Interviewer: The target is the ferredoxin subunit of a non-heme iron oxygenase from Alphaproteobacteria: MWVKVLDSSELADGEMAGAQVGELAFALFRVDGAVFATSNICTHQYALMTDGYFDGALIECPLHQALFDVKTGAVIEGPTDKALTCFPAEEREDGIYVRLD

The starting nanobody, numbered sequentially along its chain, is: EVQLVESGGGLVRAGGSLRLSCAASLRTSTLTIYDFGWFRQDPGKEREFVAAINWDDGDTSYPDSVKGRFTISKDNARNAVYLQMNNLKPEDTAVYYCAVVVEDPDTGLLLLYWGQGTQVTVSS

Here is the predicted structure of the unmutated complex.
């Protein structure tokens, strides 16, 4: 099931944006024109990843500076060892979509 | 489904104290609480992180703006968190929201639920 989470204009290249659909919080990233989506909830401690710092490839949690790869969700640097959940993301003519399930 | 019930807001003079409470109700409880926290927001402004507590180990986090004045605590038996706010300042005036992160053990997904908000007003 695909759901629209953002308009394309809400996500500039090299930037991130948050979106929430029901109880799922998403972080959306644009890297070299392509869109990627992860959970917006830091796996170490309750924080939204989009409140942190994005360098164009890695997202840093605002509380304890856990680093994650935005394409894979992989932990680059702790304190957590739990990866961010990733969602398939697709840009269409009318917006940015993520696949649930 | 998770429901959050917040209470404890109100009007207080600068230098005073308030204690906020938030309890989570987990109706179909395969979900487990992962974290609890508090945010606050003035109208027309971005939400500001206030406090969080890890549900398992009790580790707490605060921004510099409230550190030393606010204390988050938990009661695991009641699925509740509390925010003790001391030495309140006019700039602490905001709607305070509790939020809970739960984990779906079947999928591993983290789910975020928000409370309705409670107004805190600090008069000078």
């Amino acid at each position: 099931m695909w759901v629209k989470v953002l308009d394309s204009s809400e996500l500039a290249d090299g930037e991130m944006a948050g979106a929430q659909v029901g109880e799922l919080a998403f972080a959306l990233f644009r890297v070299d024109g392509a869109v990627f989506a992860t959970s917006n909830i830091c796996t170490h401690q309750y924080a939204l990843m989009t409140d942190g710092y994005f360098d164009g490839a890695l997202i840093e949690c605002p509380l304890h500076q856990a680093l994650f790869d935005v394409k894979t969700g992989a932990v680059i640097e702790g304190p957590t060892d739990k990866a961010l959940t990733c969602f398939p993301a697709e840009e269409r003519e009318d917006g940015i979509y993520v696949r649930l399930d | 489904e998770v429901q959050l019930v917040e209470s404890g807001g109100g009007l207080v003079r600068a230098g005073g104290s308030l204690r906020l409470s938030c309890a989570a109700s987990l109706r179909t409880s395969t979900l487990t609480i992962y974290d609890f926290g508090w945010f606050r927001q003035d109208p027309g402004k971005e939400r500001e992180f206030v406090a969080a507590i890890n549900w398992d180990d009790g580790d707490t986090s605060y921004p510099d703006s409230v550190k030393g004045r606010f204390t988050i605590s938990k009661d695991n038996a009641r699925n509740a968190v509390y925010l003790q706010m001391n030495n309140l300042k006019p700039e602490d005036t905001a709607v305070y929201y509790c939020a809970v992160v739960v984990e779906d053990p079947d999928t591993g997904l983290l789910l975020l639920y928000w409370g309705q908000g409670t107004q805190v007003t600090v008069s000078s």

Designer: Every structure and outcome here is computed, so each verdict rests on a modelled interface and not on an experiment.

Interviewer: What happens with phenylalanine in place of the nanobody's Ile53 and valine in place of its Leu110?

Designer: The mutant scores below the starting design. Ile53, in CDR2, only grazes target Gln45, while Leu110, in CDR3, rests against target Ile41. A shorter valine might reach Ile41 less well, but the mutant has no reliable pose to confirm that.

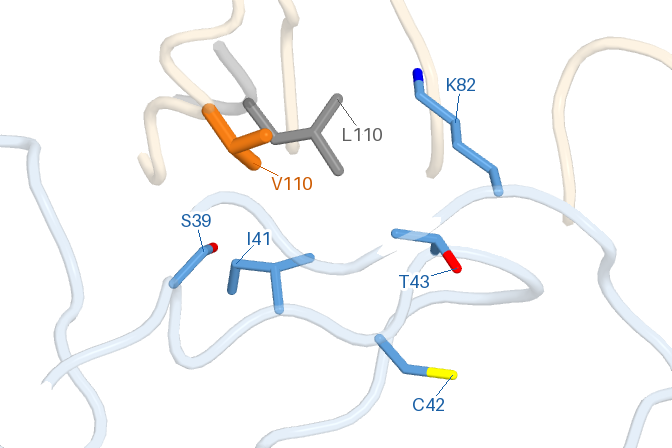
Valine in place of Leu110 near target Ile41, with the old side chain gray, the new one orange and target residues blue. Only one of the repeated predictions is pictured each time, with dashes for its possible hydrogen bonds; the discussion ignores those that don't recur across predictions.

Interviewer: And threonine in place of Ile53, with proline in place of Leu112?

Designer: Predicted binding is reduced. The backbone of Leu112, in CDR3, hydrogen-bonds to target Gln20 and to the backbone of target Glu23. Proline lacks an amide hydrogen and could disrupt that pairing, though the pose is uncertain and position 53 changes too.

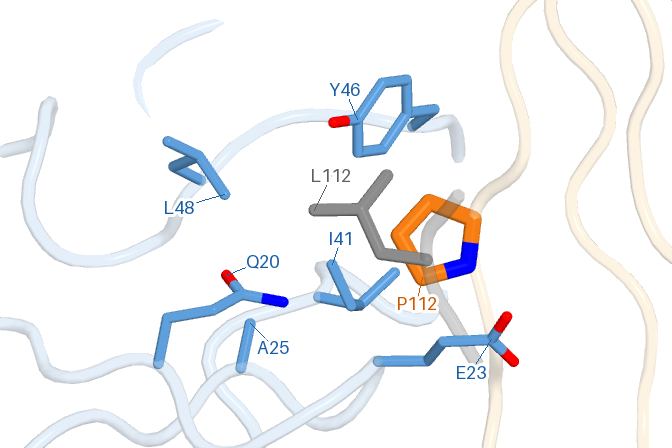
Proline in place of Leu112, near target Gln20, Glu23 and Tyr46.

Interviewer: What about alanine in place of Asp35 and leucine in place of Gly37, in CDR1?

Designer: The calculation favors this mutant, and it becomes the best design so far. Alanine gives up the aspartate's hydrogen bond to the backbone of target Tyr46 but still packs against that residue. Leu37 only brushes target Tyr46 and Ala47. However, the nanobody's Tyr34 and Leu110 now meet Tyr46, and its Phe39 moves to target Leu48. I infer a better nonpolar fit around the tyrosine.

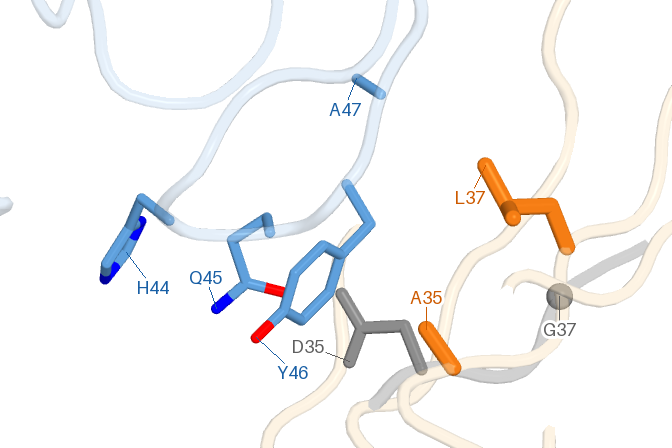
Alanine in place of Asp35 and leucine in place of Gly37, beside target Tyr46 and Ala47.

Interviewer: From there, how do arginine in place of Leu110 and phenylalanine in place of Leu112 fare?

Designer: They score far below the best design so far. Leu110 covers target Ile41 and Tyr46, and Leu112 now lies against target Ala25 and Leu48. A charge and a bulky ring may fit this nonpolar surface poorly, but no dependable pose emerges.

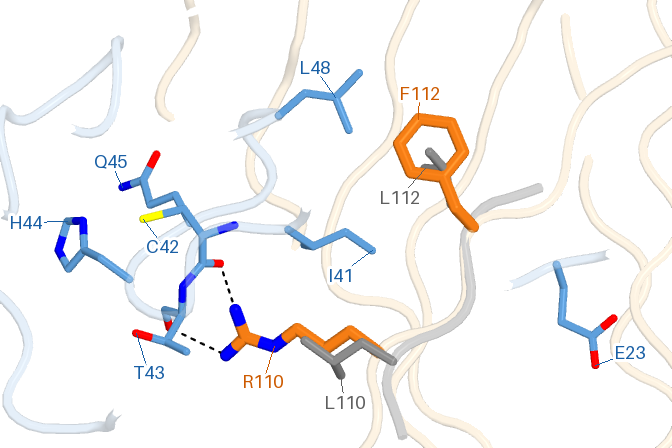
Arginine in place of Leu110 and phenylalanine in place of Leu112, near target Glu23, Ile41 and Leu48.

Interviewer: Take isoleucine in place of Val101 and tryptophan in place of Leu111.

Designer: The predicted effect is strongly negative. In CDR3, Val101 sits against target Ile41 and Tyr46, and Leu111 against target Glu23 and Leu24. Both replacements are larger, so crowding is plausible, although the model cannot place this mutant with confidence.

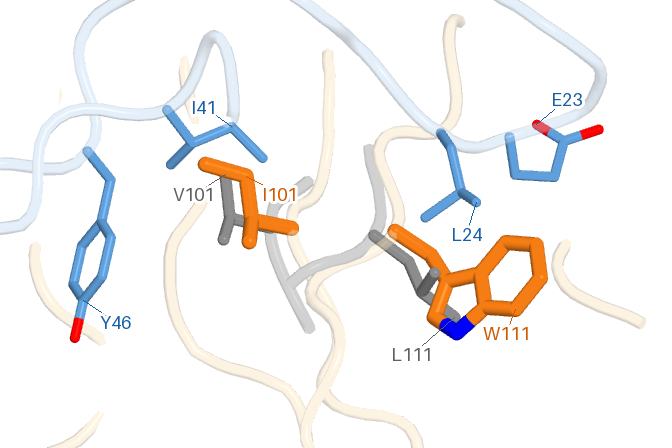
Isoleucine in place of Val101 and tryptophan in place of Leu111, near target Leu24, Ile41 and Tyr46.

Interviewer: What of glutamate in place of Asp59 and glutamine in place of Leu112?

Designer: By the model, that mutant is less likely to bind. The longer glutamate loses Asp59's hydrogen bond from CDR2 to target Gln45. Gln112 keeps the backbone pairing with target Glu23, but loses the bond to target Gln20 and the packing on target Ala25 and Leu48. Either position could be responsible.

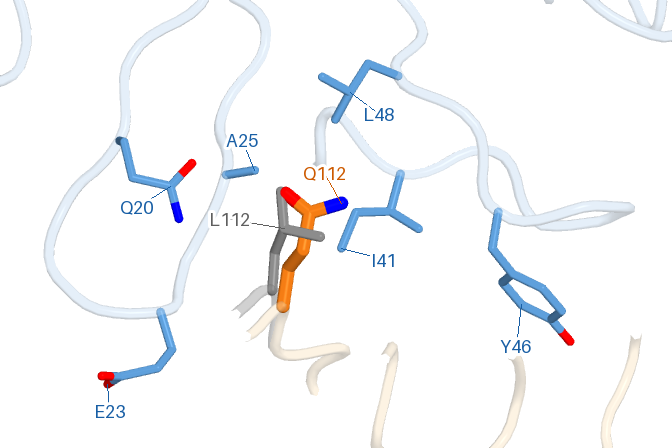
Glutamine in place of Leu112, near target Gln20, Ala25 and Leu48.

Interviewer: Suppose glycine returns in place of Leu37, with serine in place of Asp57?

Designer: The calculation disfavors it. Position 57, in CDR2, has no stable contact either way. With glycine back, the nanobody's Tyr34 and Leu110 leave target Tyr46, and its Phe39 returns there, much as in the starting design.

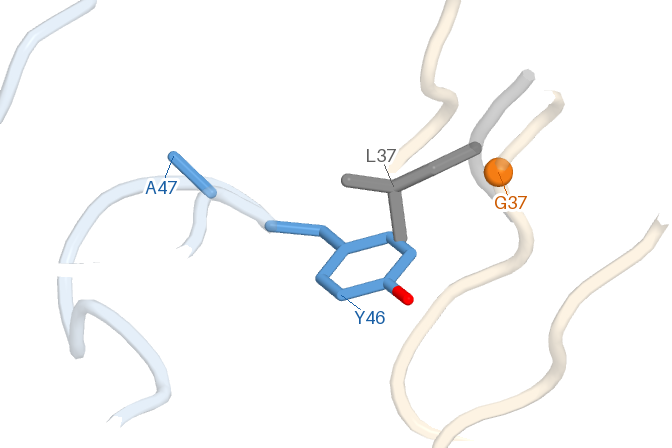
Glycine in place of Leu37, beside target Tyr46 and Ala47.

Interviewer: And glycine in place of Leu37 with methionine in place of Phe36?

Designer: It also scores below the best design so far. Neither side chain at 36 steadily touches the target, and the same packing on target Tyr46 disappears. Since both mutants share the glycine, I infer that Leu37 helps position its neighbors despite making little contact itself.

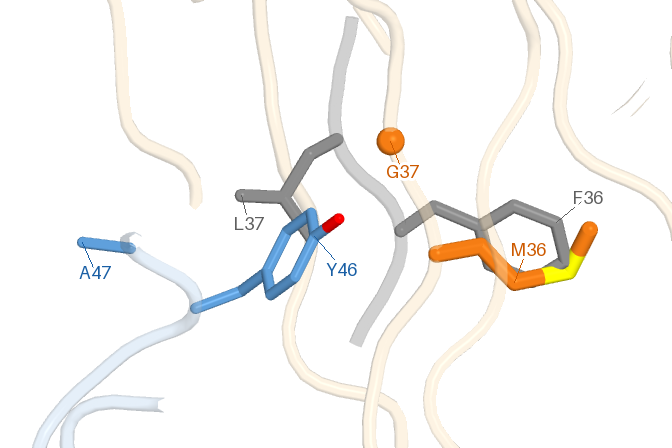
Glycine in place of Leu37 and methionine in place of Phe36, with target Tyr46 and Ala47.

Interviewer: What do tyrosine in place of Leu112 and valine in place of Tyr113 do?

Designer: Predicted binding is essentially unchanged, and neither mutation is kept. Tyr112 preserves the backbone bonds and the contact with target Leu48, trades target Ala25 for Ile41, and hydrogen-bonds to the backbone of target Tyr46. Val113 leans on target Glu23 as the tyrosine does. A ring can therefore fit at 112, at least in this pairing.

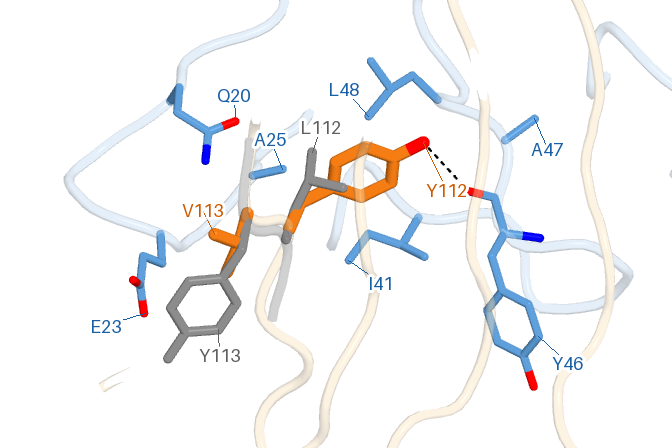
Tyrosine in place of Leu112 and valine in place of Tyr113, near target Glu23, Tyr46 and Leu48.

Interviewer: How about proline in place of Val101 and methionine in place of Leu109?

Designer: The predicted effect is negative. Position 101 still meets target Ile41 and Tyr46, and position 109, also in CDR3, still meets target Leu24 and Phe87. The contacts do not explain the drop.

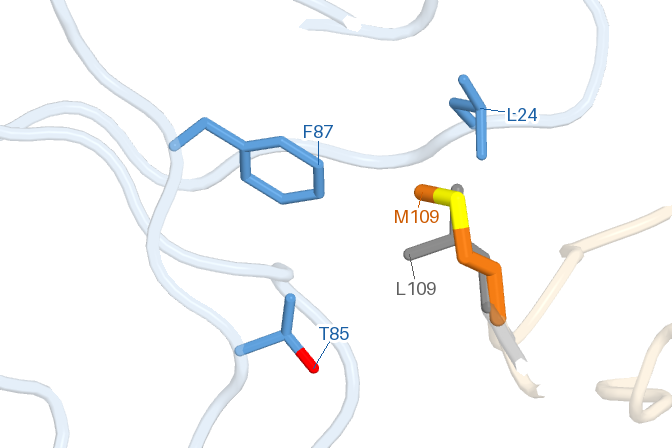
Methionine in place of Leu109, near target Leu24 and Phe87.

Interviewer: What follows from phenylalanine in place of Tyr34 and asparagine in place of Tyr113?

Designer: Predicted binding is improved, making this the best design so far. Phe34 keeps the contact with target Tyr46. Asn113 stays against target Glu23 and adds a hydrogen bond to it. An amide suits an acidic partner, so that bond may help, though the mutations are not separated.

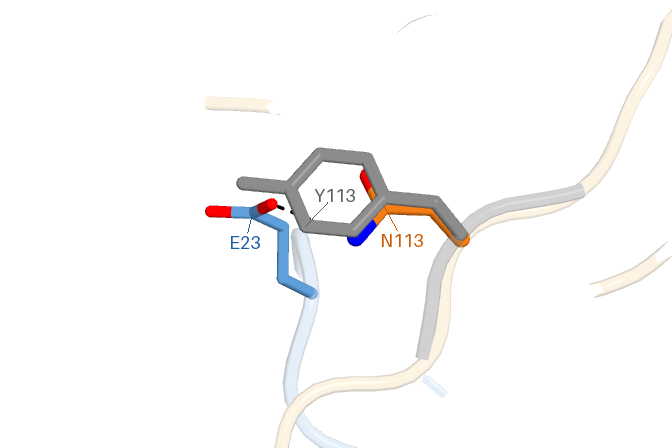
Asparagine in place of Tyr113, beside target Glu23.

Interviewer: On that design, what about glutamine in place of Asp59 and arginine in place of Leu110?

Designer: The mutant is much less likely to bind, by the model. Gln59 retains the hydrogen bond to target Gln45. Arg110 bonds to the backbone of target Cys42 and Thr43, but leaves target Tyr46 and brings its positive charge near target Lys82. The nanobody shifts, and its framework residues Phe39 and Phe49 come off target Leu48 and Leu63. The new bonds apparently cannot make up for this.

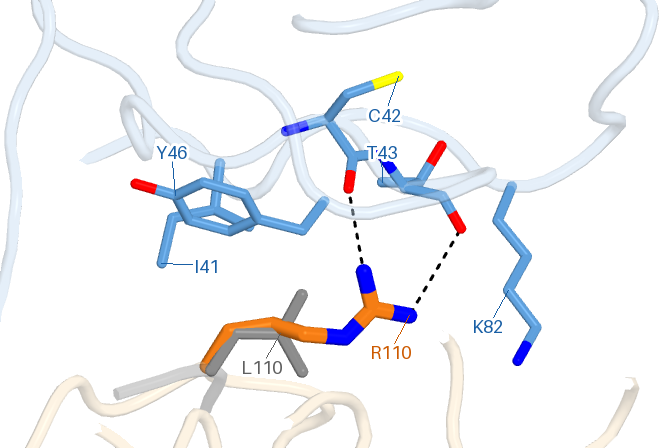
Arginine in place of Leu110, near target Cys42, Thr43 and Lys82.

Interviewer: And tyrosine in place of Leu109 with histidine in place of Leu110?

Designer: Predicted binding is reduced. Tyr109 adds a contact with target Thr85, while His110 keeps target Ile41 but loses Tyr46. The pose again moves, and the same framework contacts go. This fits a preference for leucine at 110, without isolating it.

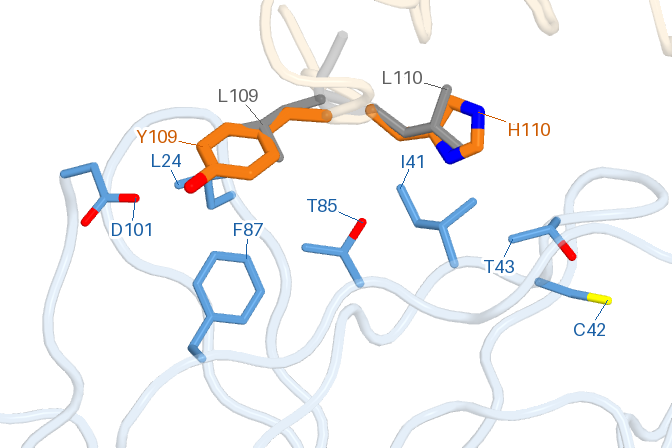
Tyrosine in place of Leu109 and histidine in place of Leu110, near target Ile41, Thr85 and Phe87.

Interviewer: What happens with aspartate in place of Glu103 and lysine in place of Leu112?

Designer: The calculation disfavors this CDR3 pair. Asp103 forms a salt bridge with target Lys82, and Lys112 forms one with target Glu23. Yet the backbone bonds at 112 vanish, and the nanobody slides off target Leu48 and Leu63. Exposed charge pairs seem a poor exchange for that arrangement.

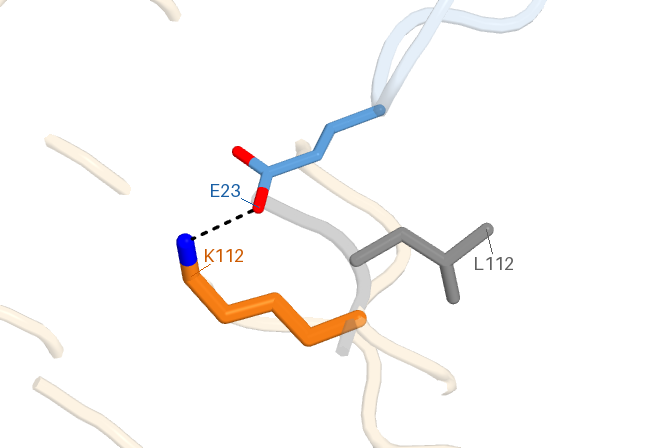
Lysine in place of Leu112 beside target Glu23, with the old binder laid onto the new pose.

Interviewer: Consider isoleucine in place of Val101 and lysine in place of Asn113.

Designer: It scores below the best design so far. Ile101 touches the same target residues as valine. Lys113, despite its complementary charge, hardly reaches target Glu23, and the asparagine's hydrogen bond is gone. That loss may matter, as may the extra bulk at 101.

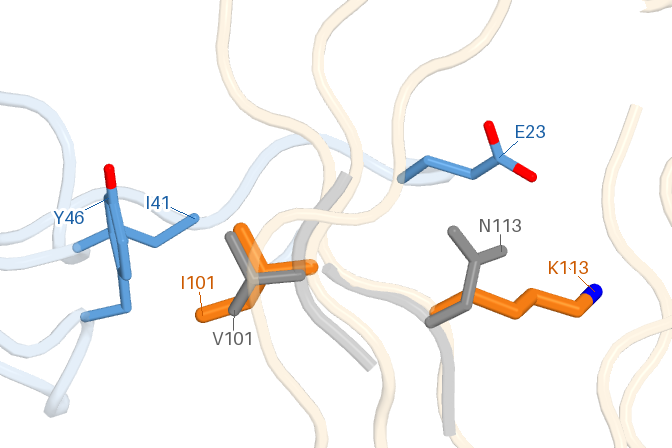
Isoleucine in place of Val101 and lysine in place of Asn113, near target Glu23, Ile41 and Tyr46.

Interviewer: What about glutamate in place of Leu110 and tyrosine in place of Leu112?

Designer: Predicted binding is sharply reduced. Glu110 only skims target Ile41 and Tyr46, where leucine packs. Tyr112 makes the same contacts as in the earlier mutant that tolerates it. I therefore suspect the carboxylate on a nonpolar patch, though the surrounding sequence differs too.

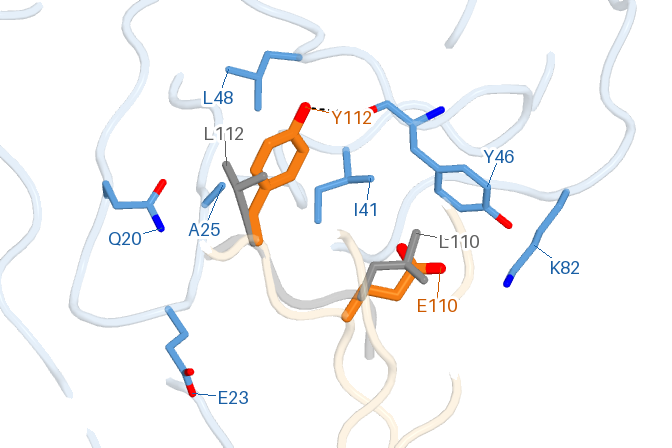
Glutamate in place of Leu110 and tyrosine in place of Leu112, near target Ile41, Tyr46 and Leu48.

Interviewer: How do arginine in place of Phe34 and alanine in place of Val102 fare?

Designer: They score above the best design so far, and both are carried forward. Arg34 packs on target Tyr46 as phenylalanine does, and its flat, charged end may suit an aromatic ring. Position 102, in CDR3, makes no lasting contact before or after. The nanobody's Asn54 gains packing on target Gln45, but the contacts do not show which mutation helps.

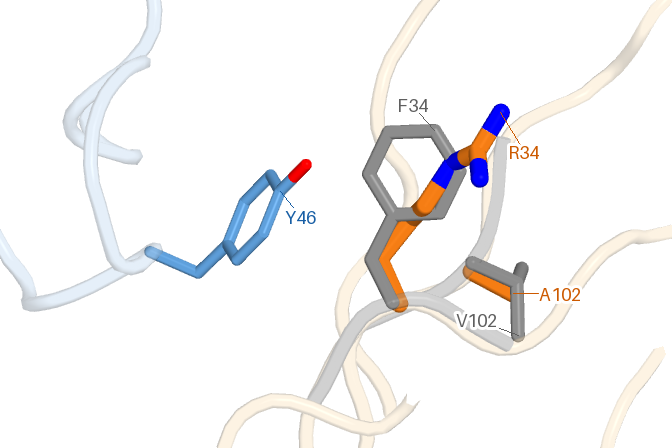
Arginine in place of Phe34 and alanine in place of Val102, with target Tyr46.

Interviewer: And tryptophan in place of Val101 with histidine in place of Asn113?

Designer: The calculation strongly disfavors them. His113 keeps the hydrogen bond to target Glu23. Trp101 reaches further, to target Asn40 and Leu48, and bonds to the backbone of target Tyr46. But the nanobody's Asn54 and Trp114 lose their hydrogen bonds to target Gln45 and Gln20, respectively. The large ring may push the partners out of register.

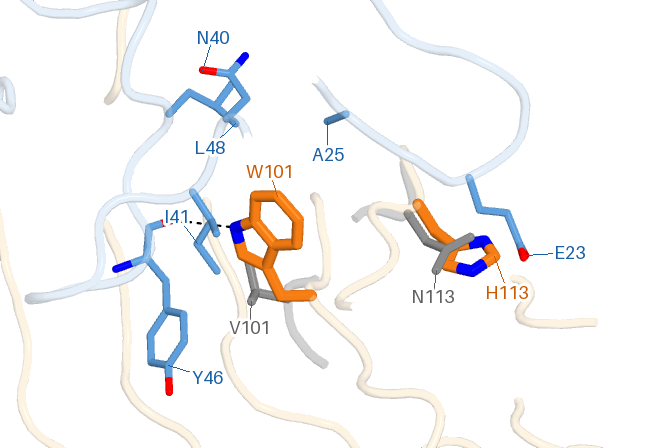
Tryptophan in place of Val101 and histidine in place of Asn113, near target Glu23, Tyr46 and Leu48.

Interviewer: What of tryptophan in place of Arg34 and tryptophan in place of Leu109?

Designer: The predicted effect is large and negative. Trp34 still meets target Tyr46, and Trp109 adds target Leu100 to Leu24 and Phe87. The nanobody's Ser61 gains a hydrogen bond to target Gln45, but those from Asn54 and Trp114 again disappear. Bulk at either site may disturb the wider fit.

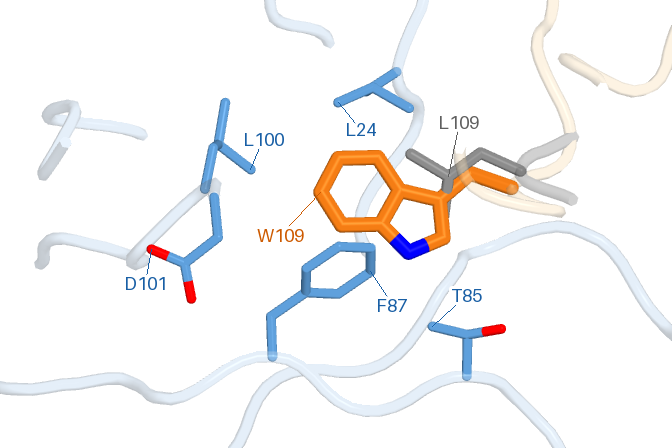
Tryptophan in place of Leu109, near target Leu24, Phe87 and Leu100.

Interviewer: Which design is best overall?

Designer: The one carrying Arg34, Ala35, Leu37, Ala102 and Asn113. It scores far above the start, with a confidently predicted interface: EVQLVESGGGLVRAGGSLRLSCAASLRTSTLTIRAFLWFRQDPGKEREFVAAINWDDGDTSYPDSVKGRFTISKDNARNAVYLQMNNLKPEDTAVYYCAVVAEDPDTGLLLLNWGQGTQVTVSS

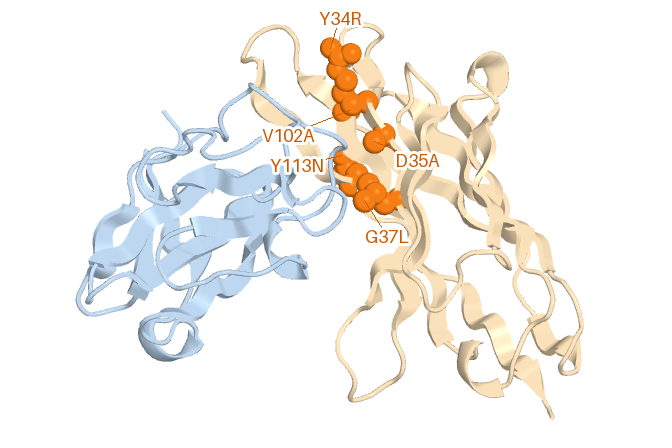
The final complex, with the target pale blue, the binder pale orange and the side chains that differ from the start as orange spheres.

Interviewer: So what does this target want from a binder?

Designer: The predictions favor a close, largely nonpolar fit around target Tyr46 and Ile41. The nanobody supplies it with Val101, Leu110, a small Ala35 and Arg34, apparently supported by Leu37. Its Leu109 and Leu111 cover target Leu24, while Phe39 and Phe49 hold target Leu48 and Leu63.

Around that core, they favor leucine, or possibly tyrosine, at 112, with its backbone bonded to target Gln20 and Glu23. Polar partners complete the interface: Asn113 for target Glu23, Asn54 for target Gln45, Trp114 for target Gln20 and Arg47 for target Asp51.

With the caution that mutations come in pairs, the predictions argue against charged or polar side chains at 110, proline, glutamine or lysine at 112, glycine at 37, and added bulk at 101, 109 or 111. They also disfavor new contacts that come at the cost of the existing packing and backbone bonds.